User: How can a small helical protein grip a surface that mixes oily side chains with charged ones, many of them acidic? The target is the ribonuclease VapC from Methylobacteriaceae.

Target sequence: MPSDAVPVAGRVFVDTNVFLYARDDRFPEKQAMARHWLEVLADRGLIVVSPQVLGELHAVILRGRLPIDPEDAQQTTLPLEEWSEGATDLALVGDAWSLWEQTRFQWWDCVILGSAIRAGCRFLLSEDYQHGREVEGMTIVNPFRALPESIFANS

Starting 68-residue minibinder: DNSELEKLLKEFRESAESGGGSSDEDAERLLNRLRLLLFWNGDEYEEVFIELRHFRRRRRRRRRRRRQ

Model: It has to cover nonpolar surface without stranding charges away from water or a partner. Here the binder's second and third helices, and the loop between them, face a mostly helical site. Every structure and outcome we discuss is computed, and none rests on a measured affinity. Each round is compared with the incumbent, the best design so far.

User: What does R29M+E46Q+R66L do?

Model: It is predicted to leave binding about unchanged, so the starting design stays. The binder's Met29, like the arginine before it, only grazes the target's Asp43, and position 66 has no lasting contact either way. Gln46 gains packing and a hydrogen bond with the target's Gln75, without evident net benefit.

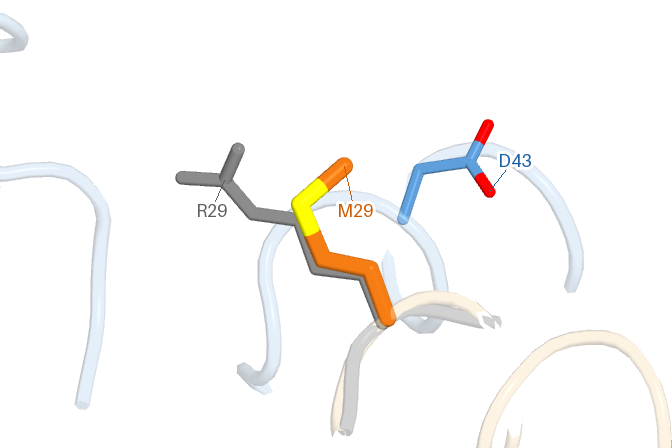
R29M beside the target's Asp43, with the old side chain gray, the new one orange and target residues blue. In every panel, a dashed line is a polar contact in that particular model; a bond that most other predictions lack is treated as absent in the text.

User: And R29N+R33T+Y45F?

Model: This variant is less likely to bind, by the model, and has no reliable pose. In helix 2, the binder's Arg33 forms salt bridges with the target's Glu39 and Asp43, which threonine cannot do. That may explain the loss, since positions 29 and 45 contribute little direct contact.

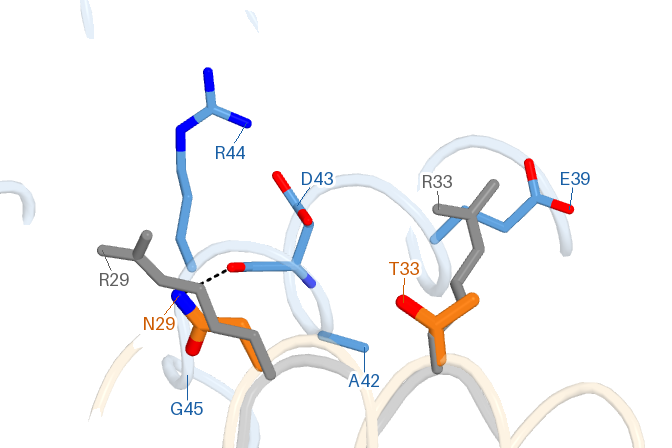
R29N+R33T near the target's Glu39, Ala42 and Asp43.

User: What about F39I+W40K+F49W?

Model: Affinity is expected to fall sharply, and no dependable placement emerges. In the incumbent, the binder's Phe39 nestles against the target's Phe19, Arg23, Thr76 and Leu80. Its Trp40 covers the target's Ala22, Arg35, Leu38 and Glu39, and its Phe49 meets Leu78. Changing all three aromatics at once leaves the cause unresolved.

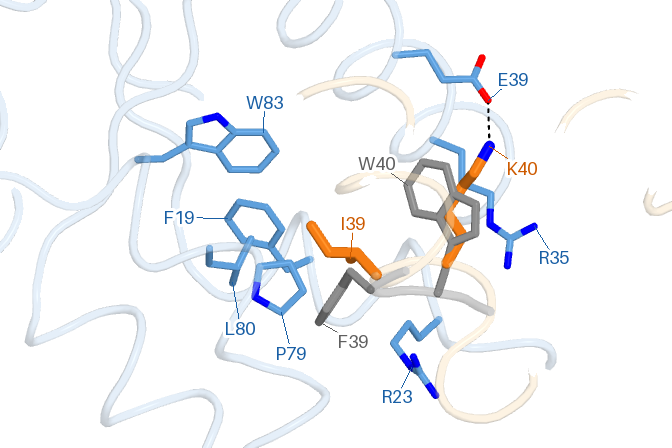
F39I+W40K with the target's Phe19, Arg23, Arg35 and Leu80.

User: How does W40Y+F49V fare?

Model: It is predicted to boost binding and becomes the incumbent. The binder's Tyr40 keeps only the contact with the target's Arg35, while Val49 in helix 3 reaches Pro79 as well as Leu78. Smaller side chains may let the helices settle differently: the binder's Asp43 and Glu46 now rest against the target's Asp72 and Gln75, respectively.

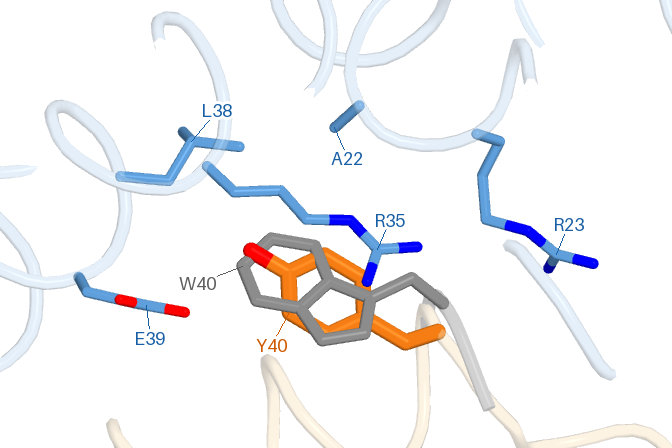
W40Y among the target's Ala22, Arg23, Arg35, Leu38 and Glu39.

User: What happens with L36F+F39P?

Model: The pair is expected to reduce affinity greatly, leaving the pose uncertain. The binder's Leu36 normally fits against the target's Leu38, Glu39, Ala42 and Trp83, where a ring may be awkward. Proline removes the aromatic side chain at 39 and could distort helix 2, whose backbone hydrogen-bonds there to the target's Arg23.

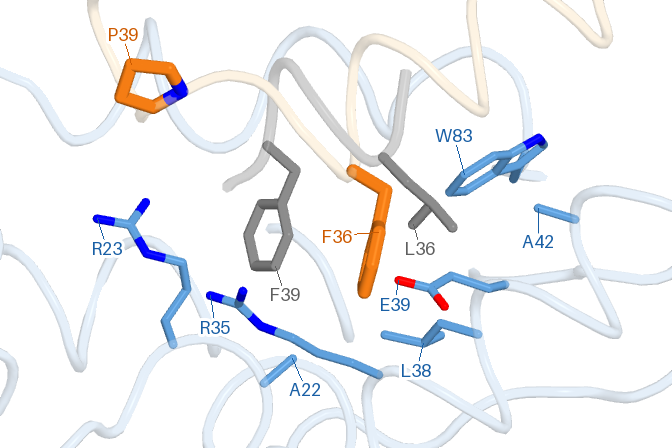
L36F+F39P laid onto the earlier design's pose, near the target's Arg23, Leu38 and Trp83.

User: And N32F+F39Y?

Model: By the model, this design is far less likely to bind. The binder's Tyr39 keeps phenylalanine's contacts and adds a hydrogen bond to the backbone of the target's Phe19. Phe32 still touches the target's Ala42 and Trp83 but lacks asparagine's hydrogen bonds to them, and the binder's Leu36 leaves Ala42. Either those losses or a crowded hydroxyl could be responsible.

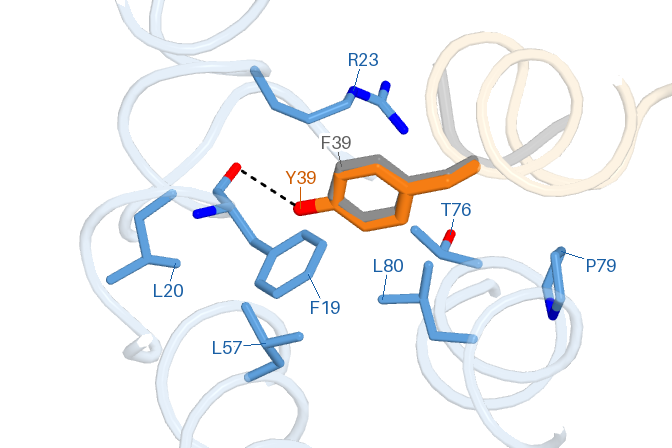
F39Y with the target's Phe19, Arg23, Thr76 and Leu80.

User: What does G42Q+R56N change?

Model: Predicted affinity holds roughly steady, and the incumbent stays. In the binder's loop, Gln42 keeps the backbone hydrogen bond to the target's Gln75 and adds contact with Thr76. Asn56 gives up arginine's salt bridges to the target's Glu81 and Glu82, but two close encounters between acids also disappear, so the effects may cancel.

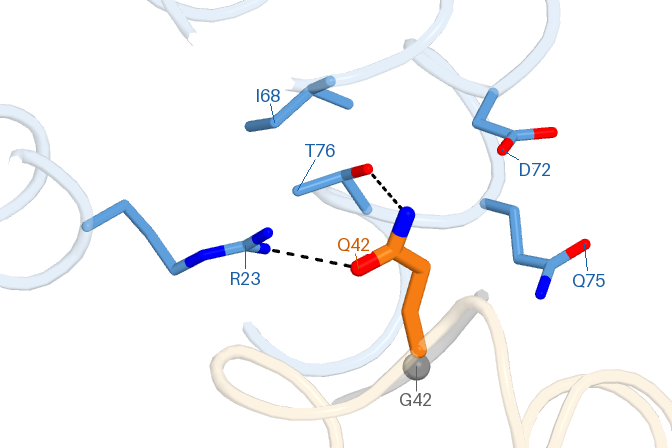
G42Q near the target's Asp72, Gln75 and Thr76.

User: What about F39E+R53Y?

Model: It is predicted to diminish binding severely, with no trustworthy pose. Glutamate brings a charge to the largely nonpolar recess occupied by the binder's Phe39. Replacing Arg53 in helix 3 also removes a salt bridge to the target's Glu81. Both are plausible costs.

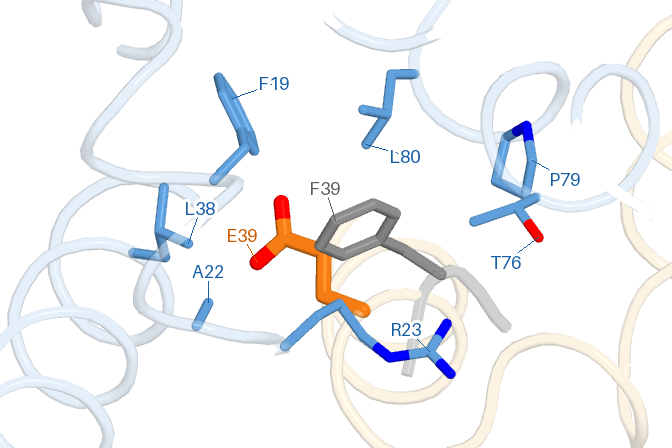
F39E laid onto the earlier design's pose, with the target's Phe19, Arg23 and Leu80.

User: How does D43G+E44D+E46R do?

Model: This combination is expected to enhance affinity and takes over as incumbent. The binder's Gly43 removes an acid that sat close to the target's Asp72, while keeping a backbone hydrogen bond to Gln75. Arg46 hydrogen-bonds to that same glutamine and lies against the target's Leu78. The binder's Asp44, like its predecessor, just brushes Gln75, and its Tyr40 gains a hydrogen bond to the target's Glu39. Less repulsion may be the benefit, though no mutation is isolated.

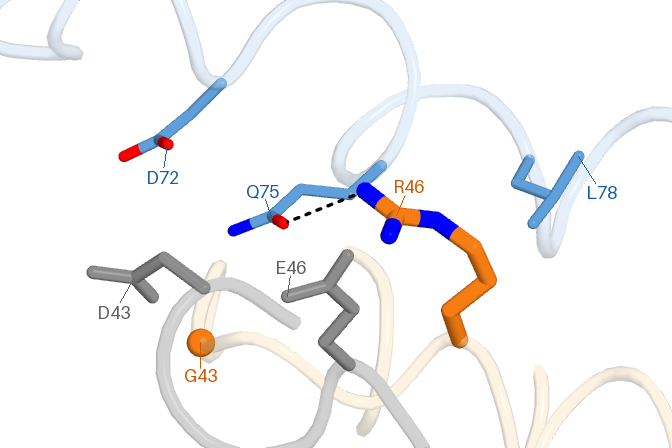
D43G+E46R beside the target's Asp72, Gln75 and Leu78.

User: And R46F+R53F?

Model: The model makes this one less likely to bind. The binder's Phe46 touches the target's Gln75 but loses the hydrogen bond and the Leu78 contact. Phe53 makes no lasting contact, where arginine reached the target's Leu78 and paired with Glu81 and Glu82. This edge seems to suit long, charged side chains better than rings.

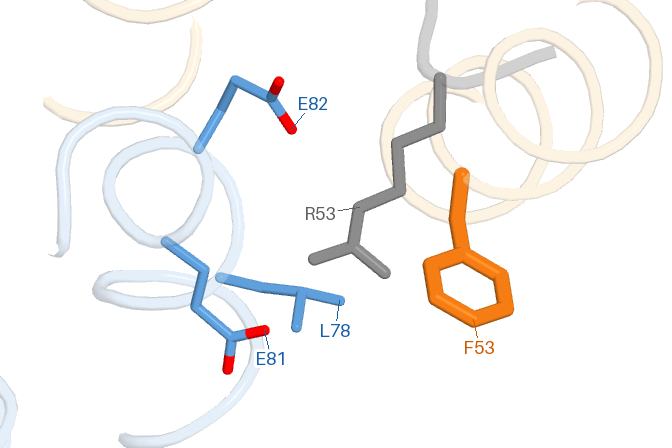
R53F near the target's Leu78, Glu81 and Glu82.

User: What comes of E28K+V49E+R64K?

Model: Together they are expected to reduce affinity. The binder's positions 28 and 64 have no regular target partner before or after, which points toward position 49. Glutamate there abandons valine's contacts with the target's nonpolar Leu78 and Pro79. Nearby, the binder's Arg46 loses its hydrogen bond to Gln75, and Arg53 its salt bridge to Glu81.

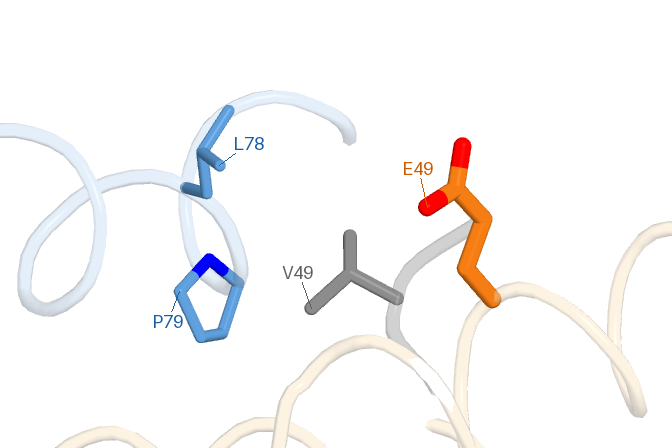
V49E beside the target's Leu78 and Pro79.

User: What about R35L+N41D?

Model: The result is more likely to bind, by the model, and is the new incumbent. The binder's Leu35 touches the same target residues as arginine did, Pro79, Glu82 and Trp83, and a nonpolar side chain may suit those rings better. Asp41 only skims the target's Arg23. Elsewhere, the binder's Arg56 gains a hydrogen bond to the backbone of Glu82, while Asn32 loses some contacts and Arg33 its salt bridge to the target's Asp43.

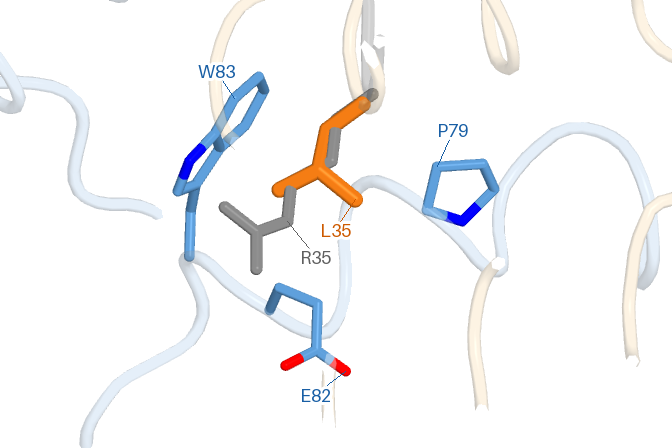
R35L with the target's Pro79, Glu82 and Trp83.

User: And R29F+F39Q+R46I?

Model: Binding is predicted to diminish steeply, and the binder cannot be placed with confidence. The mutations replace arginines that lean on the target's Asp43 and Leu78, and put a polar amide where Phe39 sat. Losing that ring is a likely contributor, given the earlier rounds.

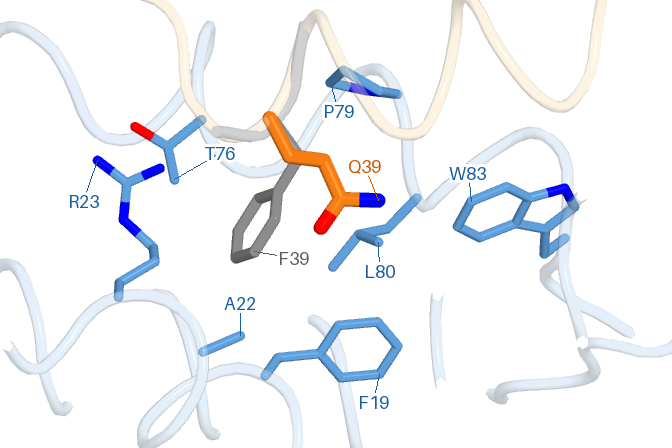
F39Q among the target's Phe19, Arg23, Thr76 and Leu80.

User: How does L36M+F39I+R46M turn out?

Model: It is much less likely to bind, by the model, again without a settled pose. All three new binder residues are hydrophobic, so oiliness alone seems insufficient. Branched isoleucine may not reproduce the flat ring's fit against the target's Phe19 and Leu80, although the methionines could also cost something.

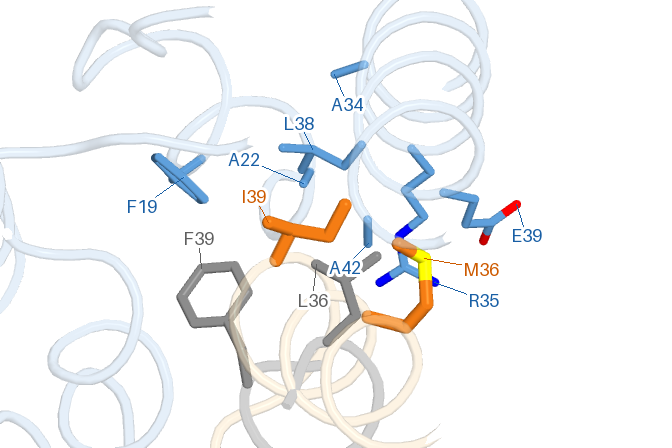
F39I+L36M laid onto the earlier design's pose, near the target's Phe19, Leu38 and Ala42.

User: What does L36F+F39D do?

Model: A large drop in affinity is expected, and the pose is unresolved. Short, charged aspartate seems poorly suited to the space the binder's Phe39 fills, and Phe36 adds bulk where leucine meets the target's Leu38 and Trp83.

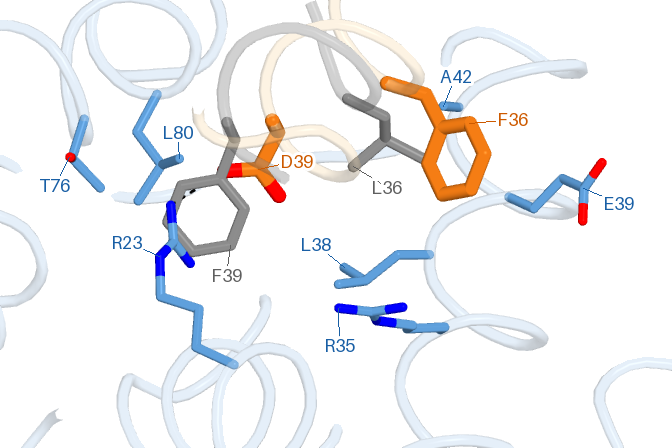
L36F+F39D near the target's Arg23, Leu38, Ala42 and Leu80.

User: And L38F+G43Y?

Model: These are predicted to diminish binding markedly. The binder's Phe38 still touches the target's Pro79, and Tyr43 only grazes Gln75, as glycine did. The binder's Val49 loses Pro79, while Asn32 regains contacts. These shifts hardly explain so large a decline, though crowding or a loop that needs glycine's flexibility might.

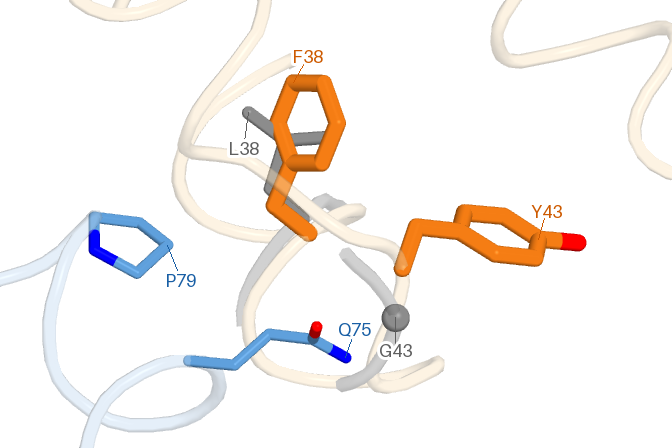
L38F+G43Y beside the target's Gln75 and Pro79.

User: What about L36F+D41W+R53K?

Model: This set is expected to reduce affinity, so the incumbent stands. The binder's Phe36 shifts toward the target's Arg35 and away from Ala42 and Trp83. Trp41 finds no lasting partner, and Lys53 keeps the salt bridge to the target's Glu81 but not Glu82. The decline is milder than when L36F accompanies a mutation of Phe39, which suggests that position 39 matters greatly in those rounds.

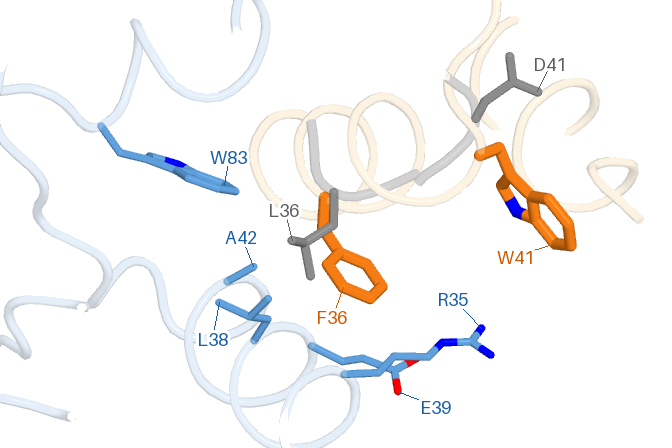
L36F+D41W with the target's Arg35, Leu38, Glu39, Ala42 and Trp83.

User: Which design comes out best overall?

Model: The one that accumulates W40Y+F49V, D43G+E44D+E46R and R35L+N41D. By the model, it is far more likely to bind than the starting design, and its interface is confidently predicted.

Final sequence: DNSELEKLLKEFRESAESGGGSSDEDAERLLNRLLLLLFYDGGDYREVVIELRHFRRRRRRRRRRRRQ

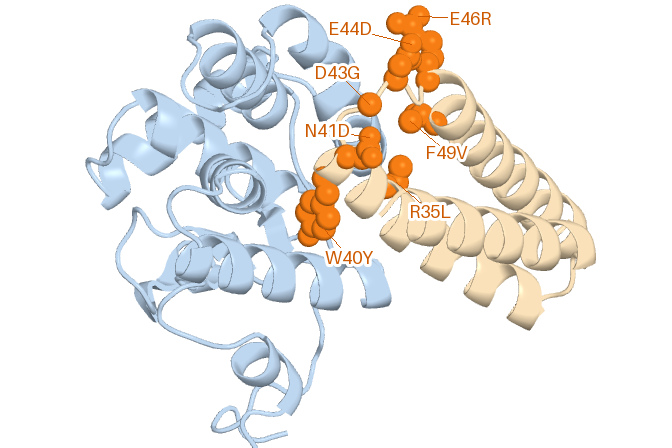
The whole final complex, with the target pale blue, the binder pale orange and side chains that differ from the start as orange spheres.

User: So what does this target want from a binder?

Model: The predictions favor a nonpolar core on binder helix 2, centred on Phe39 against the target's Phe19, Arg23, Thr76 and Leu80. Every variant replacing it fares far worse, even with tyrosine, though each also carries other mutations. Around it, they favor leucines at binder positions 35, 36 and 38, covering the target's Leu38, Ala42, Pro79 and Trp83. The binder's Tyr40 rests on the target's Arg35, and its Asn32 hydrogen-bonds to Trp83.

On helix 3, they favor compact, nonpolar Val49 against the target's Leu78 and Pro79, with Arg46 along Leu78 and Arg53 pairing with Glu81 and Glu82. Arg56 appears more replaceable. In the binder's loop, they favor a small, uncharged residue at 43.

The predictions argue against charge at binder positions 39 and 49, an acid facing the target's Asp72, and rings at 32, 36, 38, 43, 46 or 53. Because the mutations come in groups, each of these preferences remains an inference.